Edits to a minibinder against bacterial replication-associated recombination protein A

The target was bacterial replication-associated recombination protein A: MDDIRKVIKEAKERLEVSGQRTILFIDEIHRFNKAQQDSLLPHVERGTVIFIGATTENPSFEVISPLLSRCRVFVLNALTEKELNSIIDISLKEIKKTIQEDARFFLLQIANGDARQLITILEIAGTLQVGKKPLSIADIEEASQRKMLQYDTKGDEHYNTISAFIKSMRASDVDAALYYLARMVAAGEDPLFIARRMIVFASEDIGMAQPTALVVANDVFGACHQIGYPECQENLAHGVVYLALAKKDRRTYEAYMEALNDVKTYGNLPLPKNILNAPTKLMKDLGYGKGYDKYSTESHLPEKIKGKKYYKR

The starting binder was: MMAPLSPKGPGYPLVPDDLTAEELKEIIEEIKKNPDDVPIYFITDGSKLEIITFLEMLLKKME

Predicted structure:
Amino acid sequence: MDDIRKVIKEAKERLEVSGQRTILFIDEIHRFNKAQQDSLLPHVERGTVIFIGATTENPSFEVISPLLSRCRVFVLNALTEKELNSIIDISLKEIKKTIQEDARFFLLQIANGDARQLITILEIAGTLQVGKKPLSIADIEEASQRKMLQYDTKGDEHYNTISAFIKSMRASDVDAALYYLARMVAAGEDPLFIARRMIVFASEDIGMAQPTALVVANDVFGACHQIGYPECQENLAHGVVYLALAKKDRRTYEAYMEALNDVKTYGNLPLPKNILNAPTKLMKDLGYGKGYDKYSTESHLPEKIKGKKYYKR
Amino acid sequence: MMAPLSPKGPGYPLVPDDLTAEELKEIIEEIKKNPDDVPIYFITDGSKLEIITFLEMLLKKME
């Protein structure tokens, strides 16, 4: 990742010039692929950086063994009310504010065990209230409303860009697809998120028209996972051009959606007797397994929907 | 976002074997005292306040 390489370069220069060590904190380290984690290892070993990491995934599976073996792993469980109050106290001290006791209780209730919510609301409240008065319920309410507006705005922008990207590839507008890819990358979008969308597109929008599209999209995902930014942009762009120019055939998707709808409409229909095993003499006498032919041209559908055609040839 | 502060499941801080609680305490105080030009890099969506809070919680687990 560009950020890691830049940090390492600056850490080396700082150590040489001033003897000062650099602390590197990586949240969600499980999102870094093995190559990215491996590139970090020499600098942790040499002491160029002091590494601190965090993950919600099992580190035994998501962190490379050489890095994990140099670390102690802690477990932080769901936060108790006592711990949440400690977090409030830490946050208030840092933003140089106090809080009314009824406002503290209200904050605990609206955060509902989520320490990020506590911290974000307090941060906003501290910015909005410029006096030395203790934060009131009204201050917490206003901060909470402001936080919700920020979330909705970012969500809409994210969704619109992804939608435009997919629509561009579906329309075979290669230039628009590349533009929206670049826009997502510039906004710091996770390359694996983009690649997952491309994998779905390969099956949904291209399908049997060009079955290799799914192979290409999976290889783009694999490259993004192994390499990361900045270079995996080239892998993404290559895949986008391929997918945008590929012939489109949505019949696999449409056929499956119709079948899924029939399952929702009718529930689990009984299997036809000509498929069922006949493990007892009684079941055999009732026709179970009778007429089973691995390559039969008769419909294998349940009787109620026998003759149904999902995939149009 | 700060993974251990999420209610979605257990968080797993990873700390170098040779980092002591006293050293972590010093790091936390340096973060609090210094403006944004401290030689500390955060690859996270979390705010400075979230980072300080996480490190204080981690310090309690180390003590």

Nothing was measured experimentally; all structures and binding effects were computational predictions.

Step 1 made D17K, V38P and L55F. The binder's loop residue Asp17 lay against target Arg70 and Cys71, Val38 had no steady partner, and helical Leu55 grazed target Ile52. With these edits, the binder was predicted to bind more tightly, and the variant became the working design. Lys17 added a hydrogen bond to the backbone of target Ser69, Phe55 packed against target Phe25 and Ile52, and Pro38 stayed free. Fuller hydrophobic packing and the new bond may both have contributed.

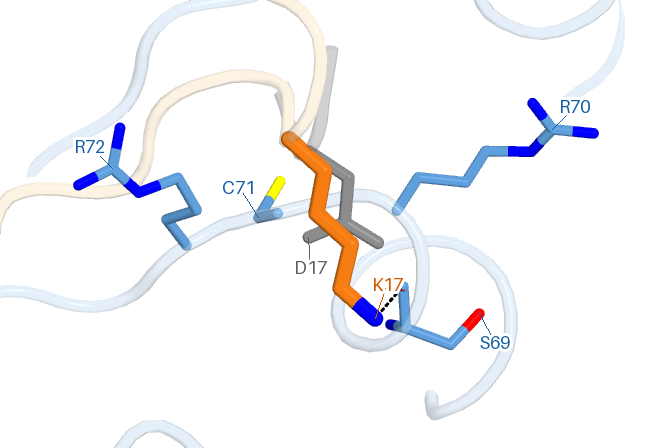
D17K near target Ser69, Arg70 and Arg72, with the old side chain gray, the new one orange and target residues blue. Dashes in these pictures mark polar contacts in a single prediction; the description keeps to bonds found in a majority of the models.

Step 2 tried L14Y, P16E and K32Y. In the binder's first strand, Leu14 sat among target Pro59, Cys71 and Val73, and Pro16 met target Phe51; helical Lys32 formed a salt bridge with target Glu94. Predicted binding strength was far lower than for the working design. No reliable pose emerged, so contacts could not explain the loss, although crowding or charge at hydrophobic sites was plausible.

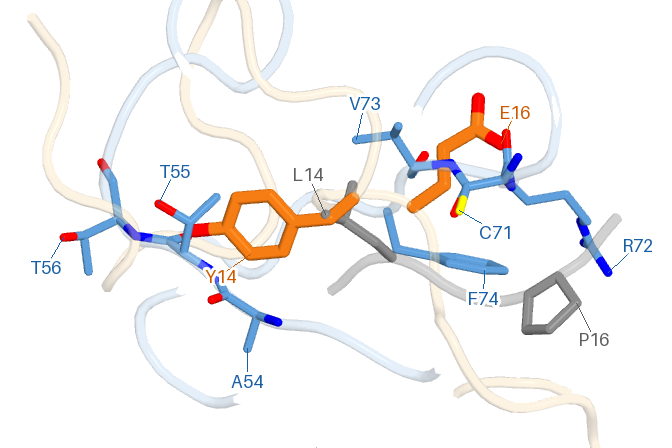
L14Y and P16E, overlaid on the earlier pose, near target Cys71, Val73 and Phe74.

Step 3 paired P13L with L14W, replacing strand residues that touched target Phe74 and Val73, respectively. Engagement with the target was expected to be impaired. Both residues kept their backbone hydrogen bonds, and Trp14 also reached target Ile29 and Leu68, but binder Ile43 lost its backbone bond to target Asp27. The added bulk may have disturbed the fit elsewhere.

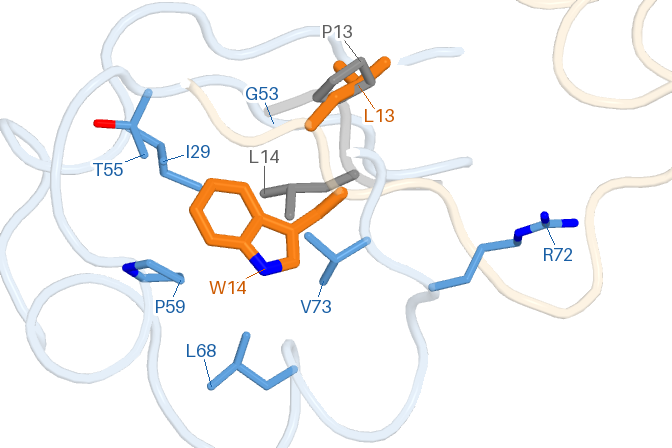
L14W and P13L near target Ile29, Pro59, Leu68 and Val73.

Step 4 made Y12P, I27Q and Y41Q. Binder Tyr12 had paired with the backbone of target Thr55 and covered target Pro59, Val73 and Val75; Ile27 touched target Ile23, and Tyr41 target Val7 and Thr22. The change hurt predicted binding greatly. The glutamines kept some contacts, but Pro12 was nearly detached and the pose shifted. Proline lacks both an aromatic ring and a backbone NH, which probably undermined the strand.

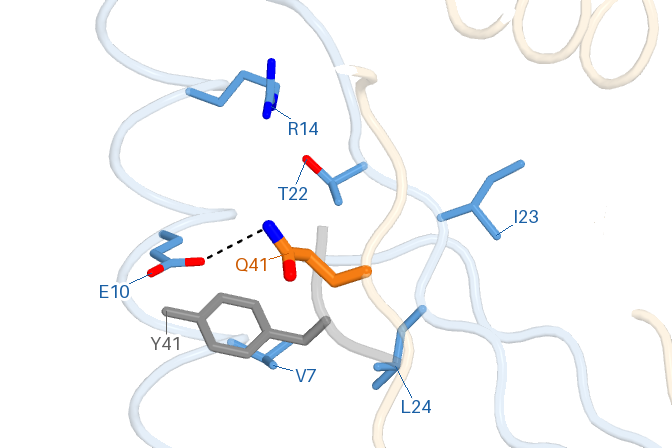
Y41Q near target Val7, Glu10 and Thr22.

Step 5 combined K17R, L49F and K60M. Binder Lys17 lay along target Ser69 to Arg72, while in the second helix Leu49 touched target Ile119 and Lys60 hydrogen-bonded to target Ser86. The computed effect was to reduce binding. Arg17 reproduced the lysine's contacts, Phe49 also reached target Ile95, and Met60 exchanged its hydrogen bond for packing against target Glu83 and Ile87. That exchange, or contacts lost at the binder's N-terminus, may have outweighed the gains.

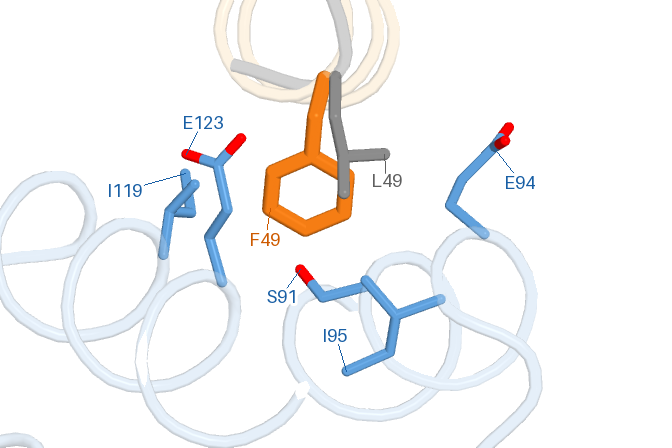
L49F near target Glu94, Ile95 and Ile119, with the old binder overlaid on the new pose.

Step 6 made M2Y and P10V in the binder's N-terminal loop, where Met2 rested on target Phe25 and Pro10 skimmed the surface near target Val75. With these edits, the binder was predicted to bind about as before, and they were not kept. Tyr2 touched target Phe25 and Asp27, and Val10 remained peripheral, suggesting some tolerance at both positions.

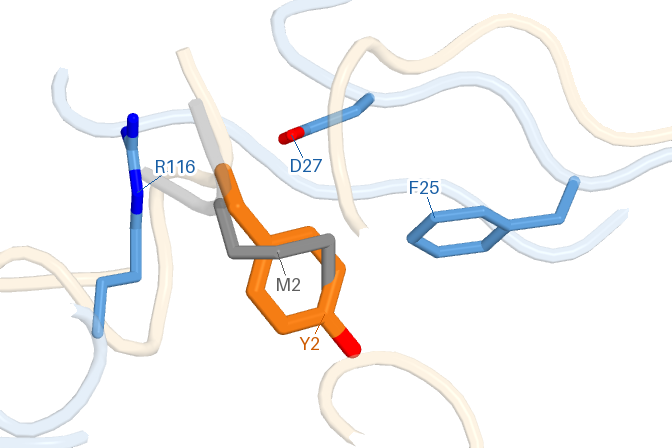
M2Y near target Phe25, Asp27 and Arg116.

Step 7 tried P13I, P16R and F42Y in the binder's strands. Pro13 had contacted target Phe74 and Leu76, Pro16 target Phe51, and Phe42 target Phe25. Modelled binding strength was lower than for the working design. Tyr42 kept its partner, while Ile13 and Arg16 made backbone bonds to target Phe74 and Phe51 but no longer packed against them. Compact proline rings may have suited these aromatic surfaces better.

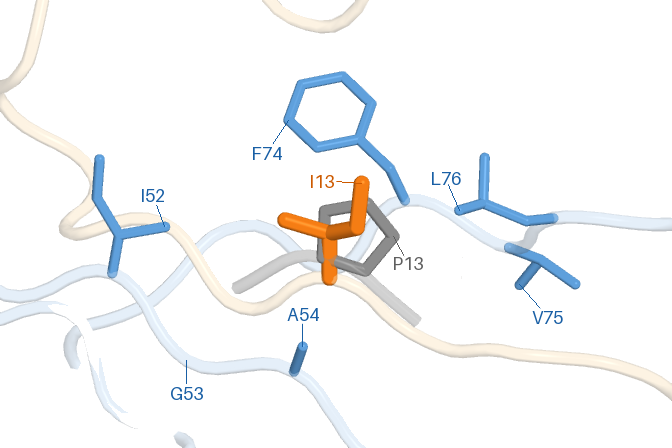
P13I near target Phe74 and Leu76.

Step 8 made L5I and I43V. The binder's Leu5 lay against target Ala115 and Arg116, and Ile43, in the second strand, against target Leu24 and Ile26. Engagement was expected to be roughly preserved, and the working design stayed unchanged. Ile5 added a backbone bond to target Ala115; Val43 kept the strand pairing and touched target Ile26 and Phe32. These similar aliphatic side chains apparently did much the same job.

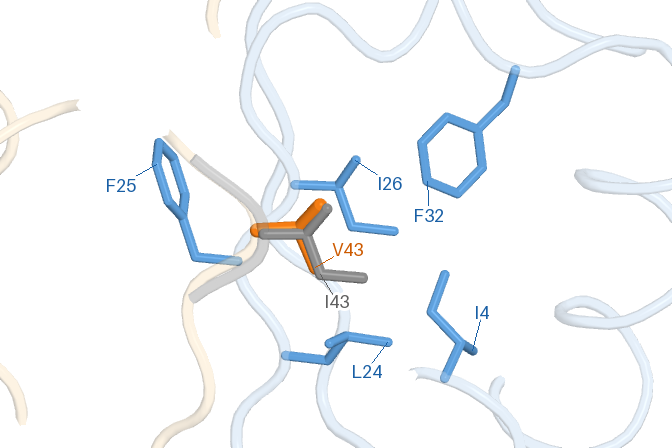
I43V near target Leu24, Ile26 and Phe32.

Step 9 introduced P7D and P39T in binder loops, where Pro7 touched target Gly113 and Asp114, and Pro39 target Gln20. The change helped predicted binding, and both edits were carried forward. Thr39 reached target Arg14 and formed a backbone bond with target Ile23. Firmer pairing at the start of the second strand may have outweighed placing Asp7 beside the like-charged target Asp114, although neither edit was tested alone.

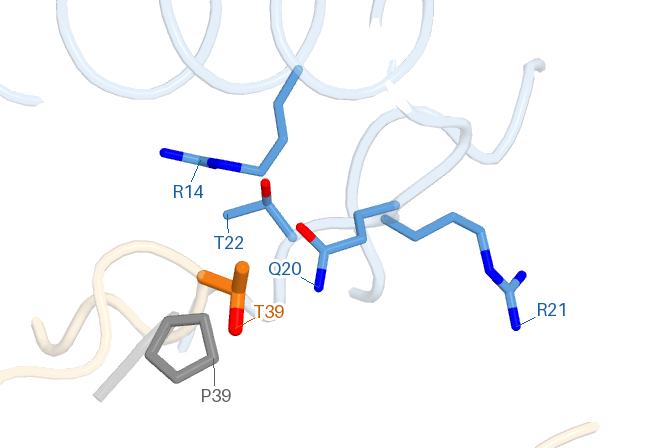
P39T near target Arg14 and Gln20.

Step 10 made M1G and T53A. Binder Met1 had leaned on target Arg116, and helical Thr53 on target Ile87, Ile90 and Ile119. The computed effect was to boost binding, and both edits joined the working design. Gly1 made little contact and Ala53 retained only target Ile87, but binder Phe54 gained target Ala54 and binder Leu14 gained target Val63. Alanine favors helices and brings no hydroxyl to this nonpolar patch, so the helix may have seated better.

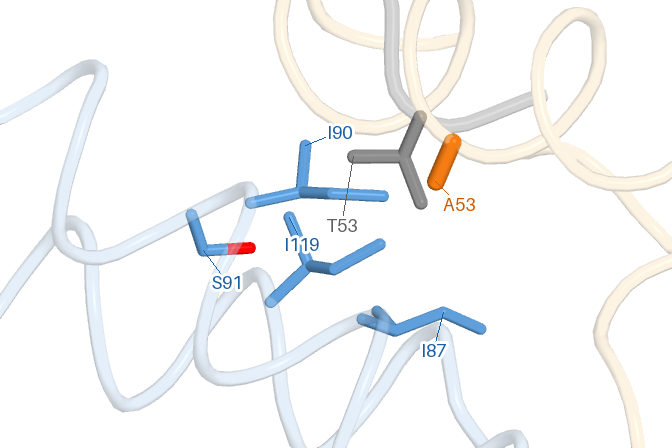
T53A near target Ile87, Ile90 and Ile119.

Step 11 combined T39Y, I40V and F54I. Binder Thr39 and Ile40 both engaged target Ile23, while Phe54 spanned target Phe25, Ala54 and Leu76. With these edits, the binder was predicted to bind far more loosely. Tyr39 and Val40 still engaged target Ile23, but Ile54 had no lasting contact. Loss of the long aromatic side chain seemed the likeliest cause.

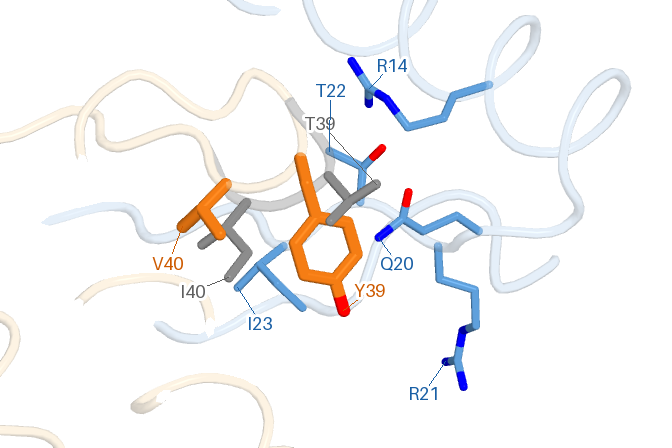
T39Y and I40V near target Arg14, Gln20 and Ile23.

Step 12 tried P10M, K48E and E50D. Binder Pro10 and Lys48 had only brushed the target, whereas Glu50 rested on target Ile119. Predicted binding strength fell far below that of the working design. Met10 reached target Asn77 and Ala78, but Glu48 sat near target Glu94 and the shorter Asp50 nearly lost contact. Charge repulsion and poorer helix packing probably combined.

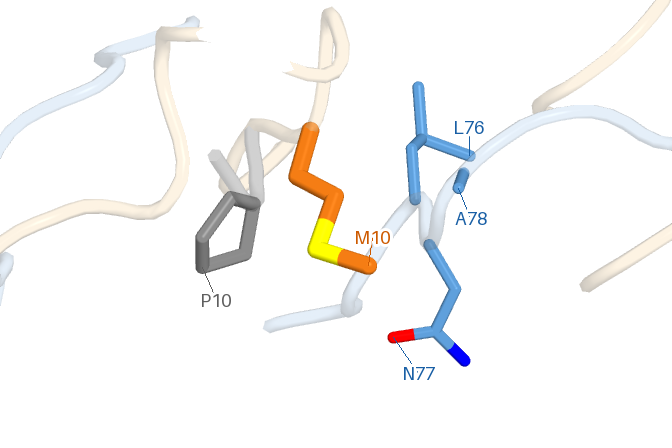
P10M near target Asn77 and Ala78, with the old binder overlaid on the new pose.

Step 13 made K32L and E50R, at binder helix positions touching target Glu94 and Ile119, respectively. Engagement was expected to be impaired. Leu32 lost its contact, and Arg50 kept its packing but approached target Arg116. The edits may have removed one electrostatic attraction and added a repulsion.

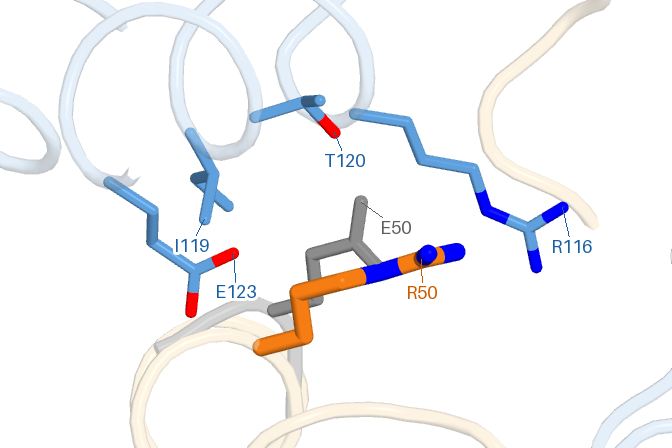
E50R near target Arg116 and Ile119.

Step 14 combined M2F, P38V and L49E. Binder Met2 touched target Phe25 and Asp27, the Pro38 backbone bonded to target Arg14, and Leu49 sat among target Ser91, Glu94, Ile119 and Glu123. The change hurt predicted binding severely. Phe2 and Val38 preserved their contacts, but Glu49 lost target Ile119 and lay close to both target glutamates, making repulsion a likely cause.

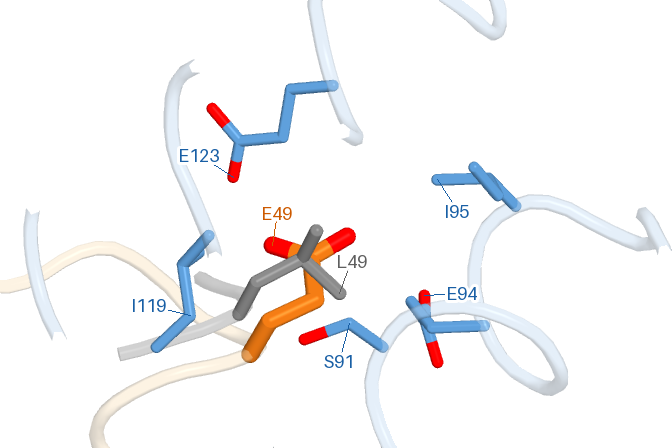
L49E near target Glu94, Ile119 and Glu123.

Step 15 made A3S and L14M. Binder Ala3 had little contact, while Leu14 occupied the site lined by target Phe51, Pro59, Val63 and Val73. The computed effect was to leave binding about as it was, and neither edit was kept. Ser3 hydrogen-bonded to target Asp27, and Met14 traded target Phe51 and Pro59 for Ala54 and Thr55. Flexible methionine apparently fitted, or gains and losses cancelled.

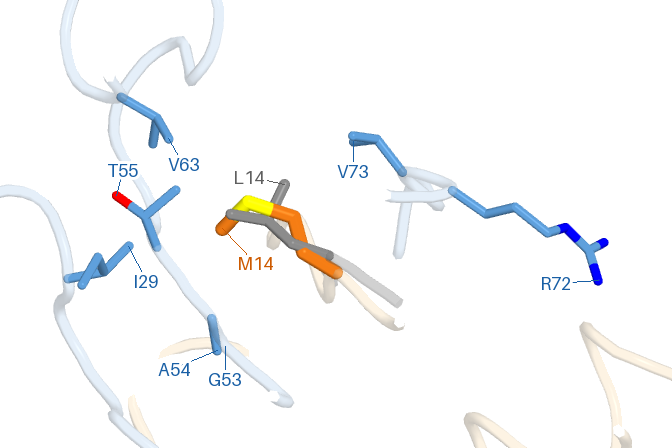
L14M near target Ala54, Val63 and Val73.

The best design carried M1G, P7D, D17K, V38P, P39T, T53A and L55F, and was predicted to bind far better than the start, with a confidently modelled interface.

Its sequence was: GMAPLSDKGPGYPLVPKDLTAEELKEIIEEIKKNPDDPTIYFITDGSKLEIIAFFEMLLKKME

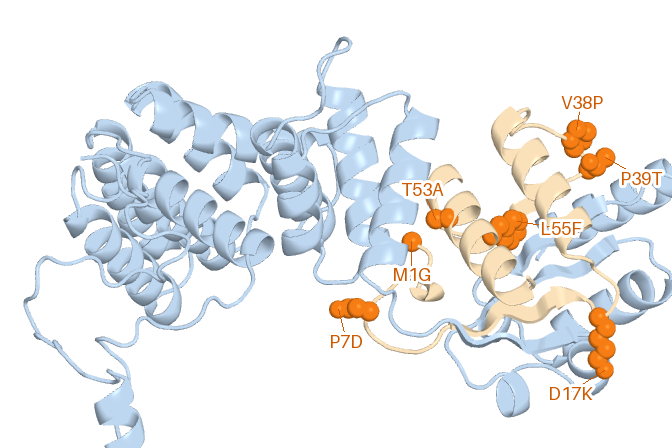
The final complex, with the target pale blue, the binder pale orange and side chains that differ from the start as orange spheres.

Overall, the predictions favored a binder whose two strands paired with the target backbone, with a helix covering the adjacent hydrophobic surface. Because edits came in groups, individual preferences remained inferences. The first strand did best with Tyr12, prolines at 13 and 16, and leucine or methionine at 14, followed by Lys17. The second was best preceded by Thr39, with aromatics at 41 and 42 and a branched aliphatic residue at 43. In the helix, the predictions favored Leu49, Glu50, a small Ala53, and phenylalanines at 54 and 55 against target Phe25. They disfavored variants with proline at binder position 12, bulky aromatics at 14, charge at 16, a smaller residue at 54, acids at 48 or 49 near target Glu94, or arginine at 50 near target Arg116.